Scientist: The target is a bacterial cytoplasmic protein: MAEEQTPQTELKIDRSNLYREETFTDLKVGMIKRMTPVKSDGTVDKTRKSVFVGQTSLMTPGGPLPLQAVIQAKDLQQAIKKFPEAMKVAMDRLAEEAKKYQEQEQSRVAKPESRIIVPGR

The starting nanobody, numbered sequentially, is: QVQLVETGGGLVQAGGSLRLSCATSGFKYHLYRVGWYRQAPGKERELVASIIPEANENYADSVKGRFTISRDNAKNTISLEMNSLKPDDTAVYYCNIRHILDRGLTNWGQGTQVTVSS

In silico complex, binder last:
């Protein structure tokens, strides 16, 4: 069992890459997660930037579709102000991907003489 | 679902340079943190460099000023440029990509060997 110590090593929390996570929500529109870099004693590490992630859901016929974005913000107030823009960007990215997929399917259908059957993939 | 292939390792003399590359099968780069780790024989795996979206790059003290992490989203690659290499940099290097909200243990691949001779 040469790997018995490897799981213990993989369980060590990296003291130089520590964050305090906080979740803020209005219980309706969505949530903002703030990840504040900290030192091993829990005080703020000013050499690293905080990270803000916004999240909501878009209801579709297939069920809820998560919308997520990293929000470029220096504090929570700014993240809240930017949240609608960030979610709109996330929606636009999904729409752009859906449009590309639709165009690919239309192109493939227009070439029926090359019908390629790939059994058992 | 994200497939990772590390390349660019090899044998190099002290003072030399190498560029490691991690090709991916595609991912939403704006939601993922990316990093390079290394493990020398008999030592623990350590973080070498990382990029968190909308945050500063982070480097281990032992490589600051010598190594540069970068990401090319158009080519779906993550790179580690290593300059002024020292024998102490000899290790297997691993690429890692993780969603910014994901937590958990990592299933490491084979990595790419870097050997720095004096």
């Amino acid at each position: 069992m040469a790997e018995e110590q490897t799981p213990q090593t993989e369980l060590k929390i990296d003291r130089s890459n520590l964050y305090r996570e906080e979740t803020f929500t209005d219980l309706k529109v969505g949530m903002i997660k703030r990840m504040t870099p900290v030192k091993s004693d829990g005080t703020v590490d000013k050499t690293r930037k905080s990270v803000f992630v916004g999240q909501t859901s878009l209801m579709t016929p297939g069920g809820p579709l998560p919308l997520q974005a990293v929000i470029q913000a220096k504090d929570l107030q700014q993240a809240i102000k930017k949240f609608p823009e960030a979610m709109k960007v996330a929606m636009d990215r999904l729409a752009e991907e859906a449009k590309k997929y639709q165009e690919q399917e239309q192109s493939r259908v227009a070439k029926p003489e090359s019908r390629i059957i790939v059994p058992g993939r | 679902q994200v497939q990772l292939v590390e390349t660019g390792g090899g044998l190099v003399q002290a003072g030399g340079s190498l560029r490691l590359s991690c090709a991916t099968s595609g991912f939403k780069y704006h939601l993922y943190r990316v990093g390079w780790y290394r493990q020398a024989p008999g030592k623990e795996r350590e973080l070498v460099a990382s990029i968190i979206p909308e945050a500063n790059e982070n480097y281990a003290d032992s490589v600051k000023g010598r190594f540069t992490i970068s990401r090319d989203n158009a080519k779906n690659t993550i790179s580690l440029e290593m300059n002024s290499l020292k024998p102490d940099d000899t290790a297997v290097y691993y690429c890692n990509i993780r969603h910014i909200l994901d937590r958990g243990l990592t299933n490491w691949g084979q990595g790419t060997q870097v050997t720095v001779s004096s």

All structures and binding effects here are computed, not measured.

In the binder's CDR2, Pro53 grazes target Val70. What's P53E likely to do to binding?

Colleague: Likely enhance it, so this becomes the working design. The pose shifts, and Glu53 takes over from neighboring Glu54 in packing against target Val70. Replacing the rigid proline may let the loop settle better.

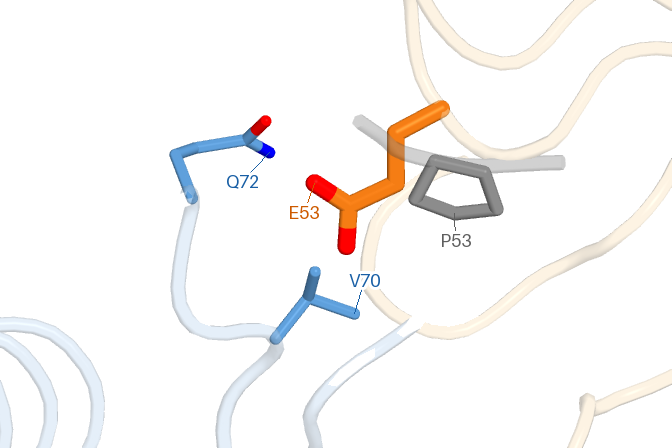
P53E near target Val70 and Gln72, with the old side chain gray, the new one orange and target residues blue. Here and below, any dashes link polar atoms that lie close in one sampled model; only those that persist from model to model count as bonds in the text.

Scientist: CDR1's Leu31 rests on target Gln68 and Ala69, and CDR2's Ile52 on target Val51. True or false: L31R/I52L would favor binding.

Colleague: False; it's predicted to disfavor binding severely, and we drop it. No reliable pose emerges. Arginine may be too long and polar there, or leucine the wrong shape.

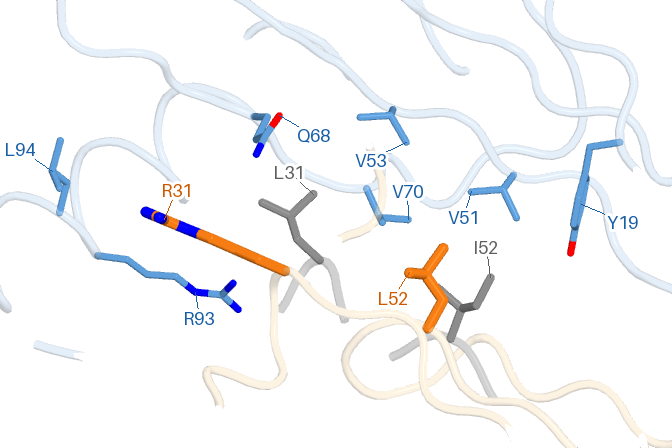
L31R/I52L with target Val51, Val53, Gln68 and Val70.

Scientist: Leu101 in CDR3 lies against target Lys33. Is the L101F mutant predicted to bind more strongly?

Colleague: No, it appears weaker, so leucine stays. The ring also reaches target Val53 and Gln68, but binder Lys28 loses its salt bridge to target Glu97. The bulk may disturb the fit.

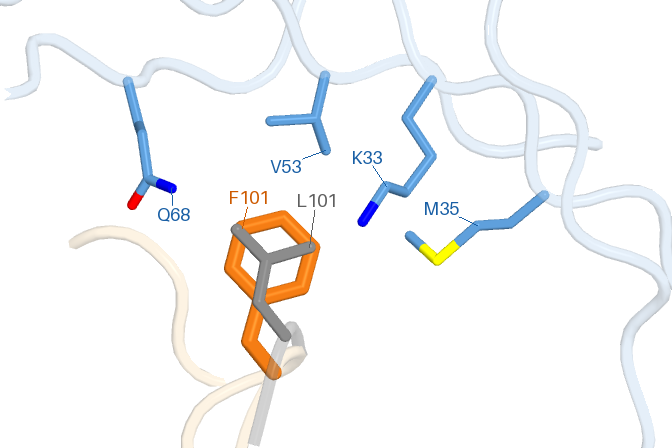
L101F among target Lys33, Met35, Val53 and Gln68.

Scientist: CDR2's Asn58 packs against target Arg48, while CDR3's Thr106 brushes target Glu10. What's N58Q/T106R likely to do?

Colleague: Likely nothing, so neither is kept. Gln58 adds a hydrogen bond to target Tyr19, Arg106 finds no stable partner, and the bridge from binder Lys28 disappears. Gains and losses may cancel.

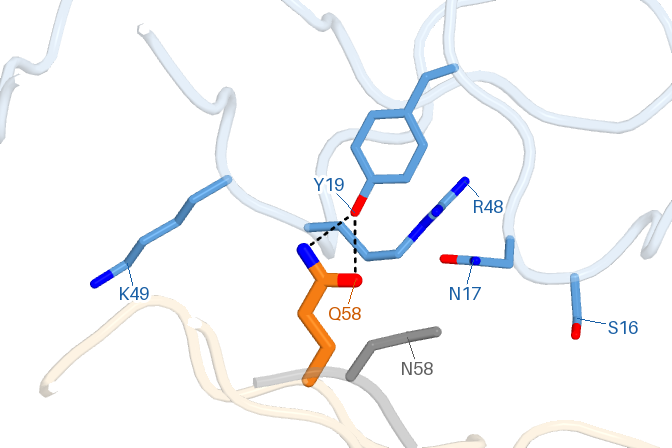
N58Q near target Tyr19, Arg48 and Lys49.

Scientist: CDR1's Lys28 pairs with target Glu97, and CDR2's Glu53 leans on target Val70. True or false: K28Q/E53R would favor binding.

Colleague: False; the prediction is weaker binding, and we discard it. The pose moves, and Arg53 hydrogen-bonds to target Val70's backbone, but Gln28 hardly reaches target Glu97. The lost salt bridge or the charge reversal could be responsible.

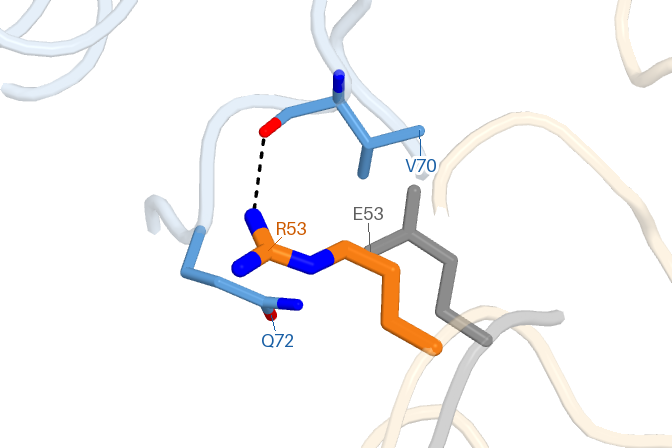
E53R beside target Val70 and Gln72.

Scientist: Back to CDR3's Thr106, which skims target Glu10. Is T106R alone predicted to bind more strongly?

Colleague: No, it appears comparable, so threonine stays. Arginine only brushes target Gln8, Thr9 and Glu10. A nearby opposite charge doesn't guarantee a salt bridge.

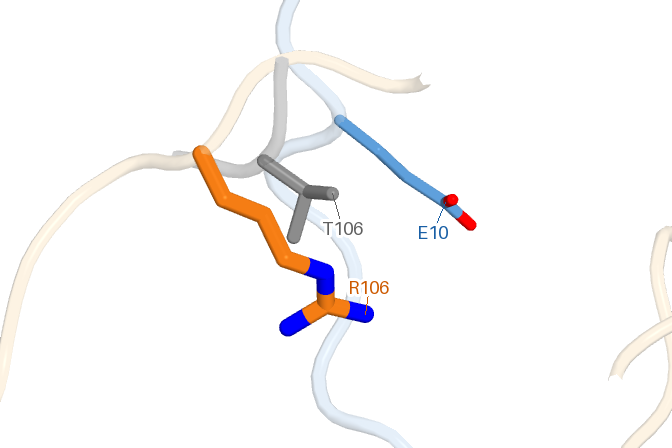
T106R beside target Glu10.

Scientist: Arg33 in CDR1 hydrogen-bonds to target Asn17. What's R33Q likely to do?

Colleague: Likely enhance binding, and it joins the working design. Glutamine keeps that bond while the pose shifts. Framework Tyr37 now engages target Asp14 and Asn17, and binder Glu53 pairs with target Arg93, though CDR3 gives up some packing. The shorter, neutral side chain may allow better seating.

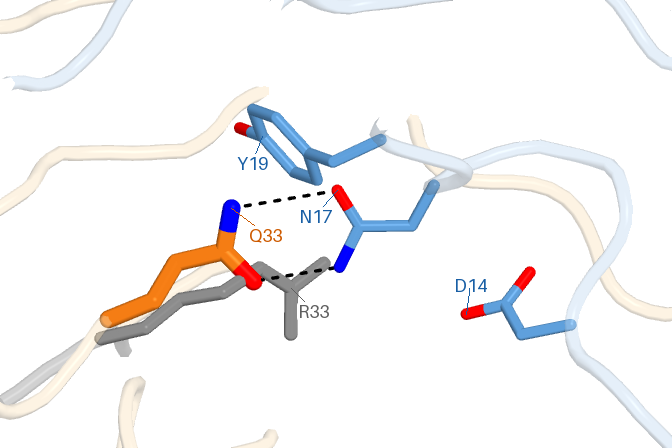
R33Q near target Asp14, Asn17 and Tyr19.

Scientist: CDR1's Lys28 bridges to target Glu97, and CDR3's Leu105 now has no steady partner. True or false: K28I/L105K would favor binding.

Colleague: False; it's expected to weaken binding, so we leave it. Neither new residue holds the target, and framework contacts with target Lys12, Ser16 and Asn17 are lost. The cost may extend beyond the missing Lys28 bridge.

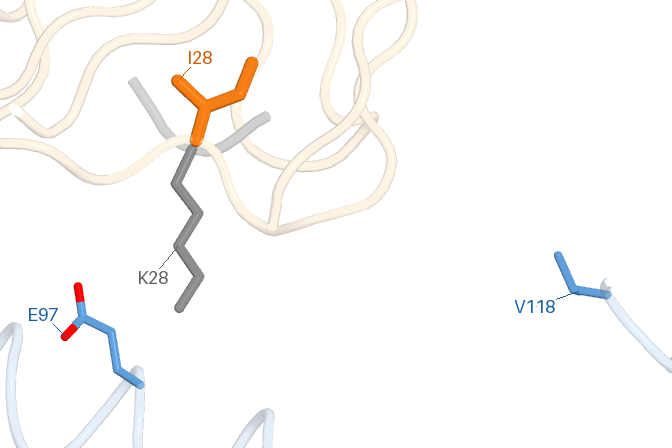
K28I with target Glu97 and Val118.

Scientist: In CDR2, Glu54 has no lasting contact, while Asn58 packs against target Arg48 and bonds to target Lys49's backbone. Is E54G/N58D predicted to bind more strongly?

Colleague: Yes, it appears to, and both carry forward. Asp58 keeps those contacts and adds a salt bridge to target Lys49, while Gly54 stays unengaged. The benefit could come from either the bridge or replacing an idle glutamate with flexible glycine.

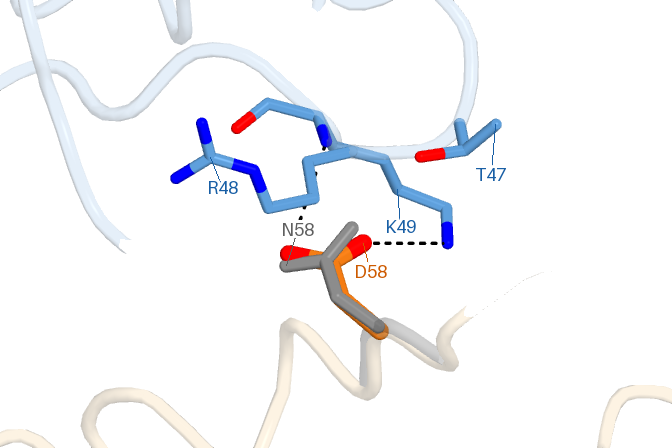
N58D near target Thr47, Arg48 and Lys49.

Scientist: CDR2's Glu57 bonds to target Lys49 through its own backbone. CDR3's Arg103 pairs with target Glu21 but sits near the like-charged target Lys33. What's E57L/R103S likely to do?

Colleague: Likely diminish binding, so we pass. Leu57 preserves the backbone bond, but Ser103 loses touch with the target. The salt bridge may be worth more than relief from repulsion, though the leucine could also contribute.

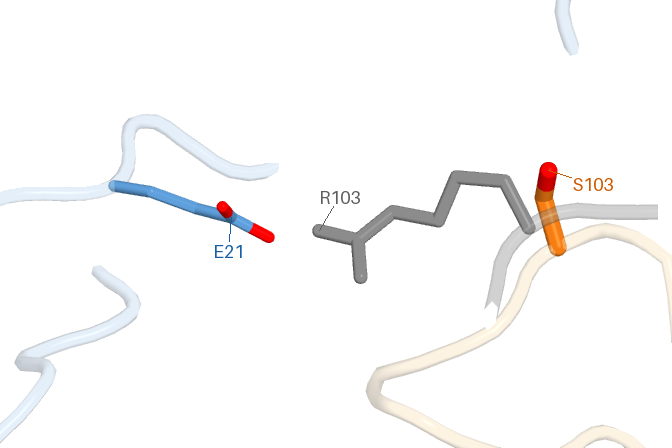
R103S beside target Glu21.

Scientist: CDR1's Val34 makes no steady target contact, and CDR2's Asn56 grazes target Lys49 and Ser50. True or false: V34L/N56G would favor binding.

Colleague: True, by prediction, and both enter the working design. Neither new residue holds the target, so contacts don't explain it. Better internal packing or an easier CDR2 turn is possible.

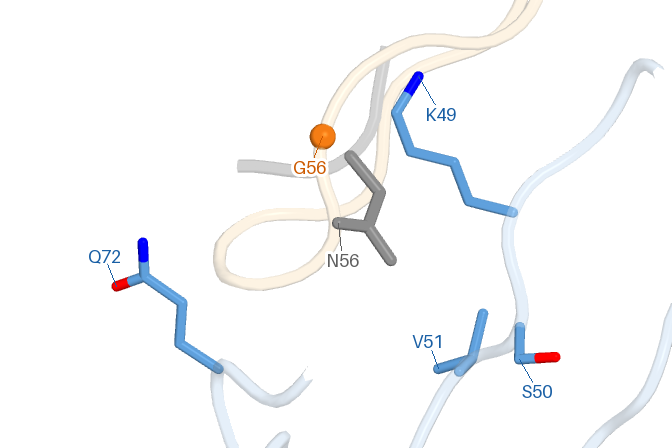
N56G near target Lys49, Ser50, Val51 and Gln72.

Scientist: In CDR3, Arg98 pairs with target Asp14, and Leu101 nestles against target Lys33, Val53 and Gln68. Is R98E/L101P predicted to bind more strongly?

Colleague: No, it appears far weaker, and we drop it. The model finds no dependable pose. Glutamate could repel target Asp14, and proline could distort the loop and forfeit leucine's packing.

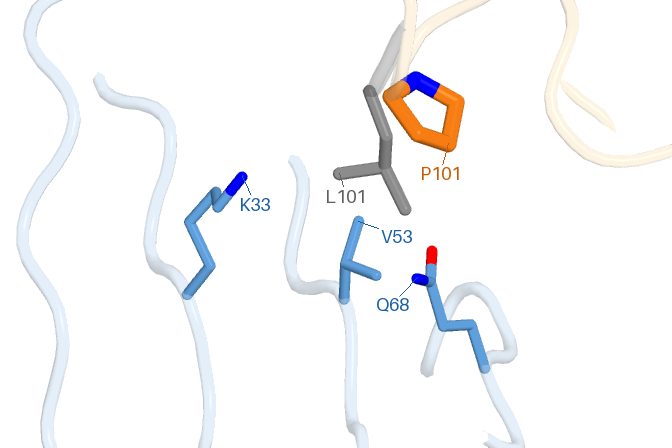
L101P among target Lys33, Val53 and Gln68.

Scientist: CDR2's Gly54 lightly touches target Val70, Ile71 and Gln72. What's G54K likely to do?

Colleague: Likely nothing, so glycine stays. Lysine lies along target Val70 and Gln72, and binder Ile52 also reaches that valine. The added packing may only repay the cost of restraining a flexible side chain.

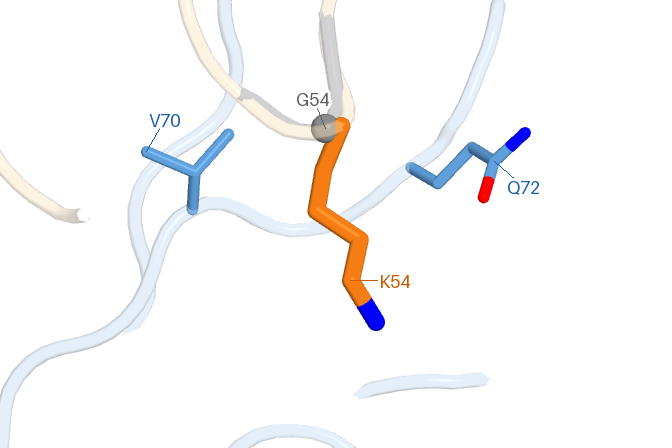
G54K beside target Val70 and Gln72.

Scientist: CDR2's Tyr59 skims target Thr47, and CDR3's Arg98 bridges to target Asp14. True or false: Y59N/R98K would favor binding.

Colleague: False; predicted binding is essentially unaffected, and neither is kept. Asn59 still skims that threonine, while Lys98 loses the bridge and just brushes target Asn17. New hydrogen bonds, from binder His30 to target Arg93 and binder Lys64 to target Thr47's backbone, may compensate.

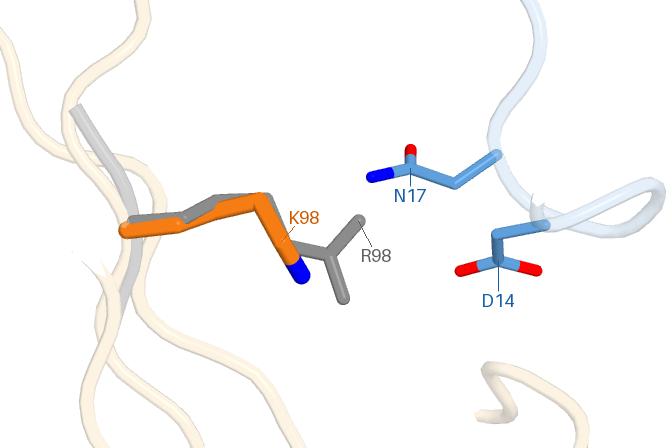
R98K near target Asp14 and Asn17.

Scientist: CDR2's Asp58 pairs with target Lys49, and CDR3's Arg103 with target Glu21. Is D58N/R103K predicted to bind more strongly?

Colleague: No, it appears comparable, so the working design stands. Lys103 maintains its bridge. Asn58 loses its own but keeps the backbone bond and the packing on target Arg48. That hints that E54G contributed to the earlier gain, though no mutant isolates it.

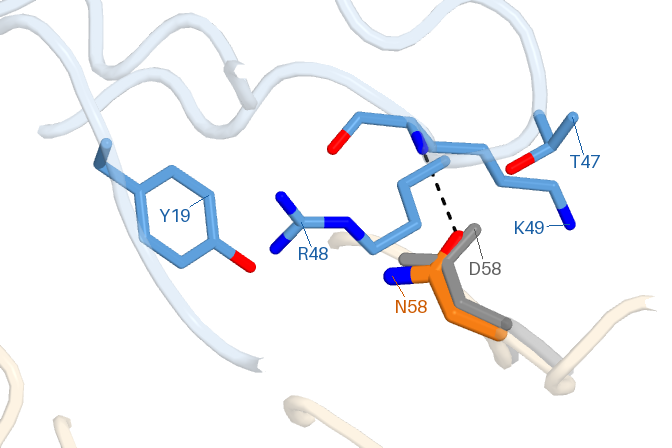
D58N near target Tyr19, Thr47, Arg48 and Lys49.

Scientist: CDR1's Leu31 sits against target Gln68 and Ala69. What's L31F likely to do?

Colleague: Likely diminish binding, so we keep leucine. The ring additionally reaches target Val70, but binder Ile52 comes off target Val51, and binder Leu101 off target Lys33 and Gln68. The larger residue seems to wedge the other loops away.

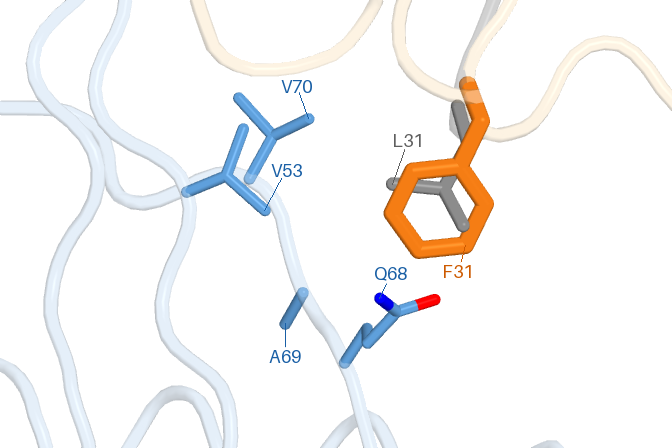
L31F with target Val53, Gln68, Ala69 and Val70.

Scientist: CDR1's His30 rests on target Arg93, and CDR3's Arg98 pairs with target Asp14. True or false: H30Q/R98H would favor binding.

Colleague: False; binding is expected to stay about level, and neither is adopted. Gln30 packs as histidine did, while His98 loses the bridge and grazes target Asn17. Framework contacts around target Asp14 to Asn17 fade, perhaps offset by new contacts with target Thr9, Glu10 and Leu11.

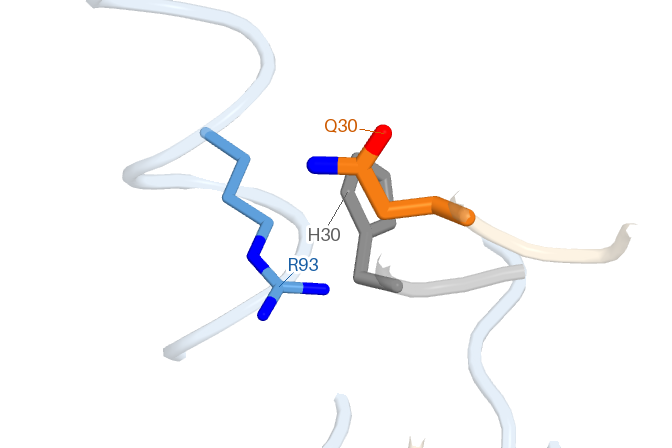
H30Q beside target Arg93.

Scientist: Ala55 in CDR2 packs against target Val51. Is A55W predicted to bind more strongly?

Colleague: No, it appears weaker, so alanine stays. Tryptophan leaves that valine for target Lys49, Gln72 and Ala73, and bonds to target Ser50's backbone. Despite touching more, it may be too large to preserve the close fit.

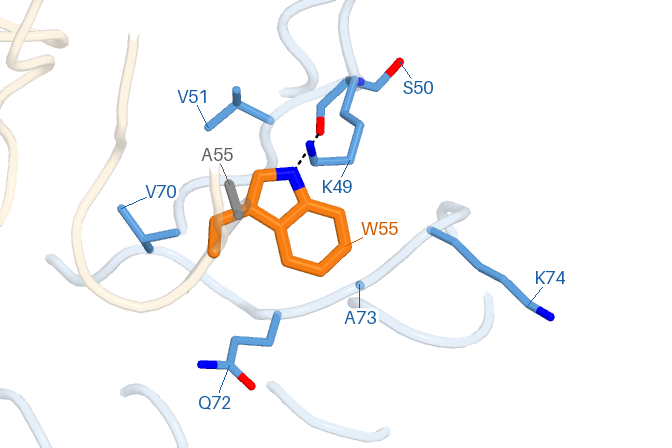
A55W among target Lys49, Ser50, Val51, Gln72 and Ala73.

Scientist: Which design comes out best overall?

Colleague: The one combining R33Q/V34L/P53E/E54G/N56G/N58D. It has a confidently modelled interface and is predicted to bind far better than the start: QVQLVETGGGLVQAGGSLRLSCATSGFKYHLYQLGWYRQAPGKERELVASIIEGAGEDYADSVKGRFTISRDNAKNTISLEMNSLKPDDTAVYYCNIRHILDRGLTNWGQGTQVTVSS

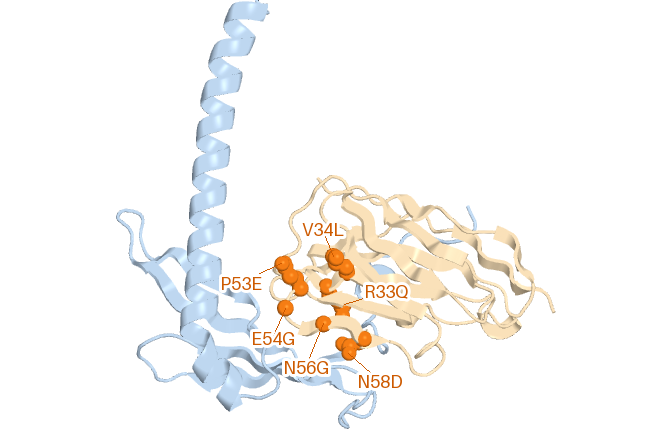
The final complex, with the target pale blue, the binder pale orange and side chains that differ from the start as orange spheres.

Scientist: So what does this target want from a binder?

Colleague: The predictions favor modest aliphatic side chains against its strands: binder Leu31 on target Gln68 and Ala69, binder Ile52 and Ala55 on target Val51, and binder Leu101 on target Lys33, Val53 and Gln68.

Around that patch, they favor polar partners. Binder Gln33 and Tyr37 hydrogen-bond to target Asn17, and binder positions 57 and 58 anchor target Lys49 through backbone-mediated bonds, with aspartate, asparagine or glutamine apparently acceptable at 58. Binder Glu53 suits target Arg93, and positive residues at binder 28 and 103 suit target Glu97 and Glu21. Binder Arg98's bridge to target Asp14 looks replaceable. Glycines at binder 54 and 56 and leucine at 34 come with predicted gains, but none earns individual credit.

The predictions argue against aromatic bulk at binder 31, 55 and 101, even when it adds contacts. They also warn against removing the charge at 28 or 103, reversing it at 53 or 98, and placing arginine at 31 or proline at 101, although each of those appears only in a double mutant.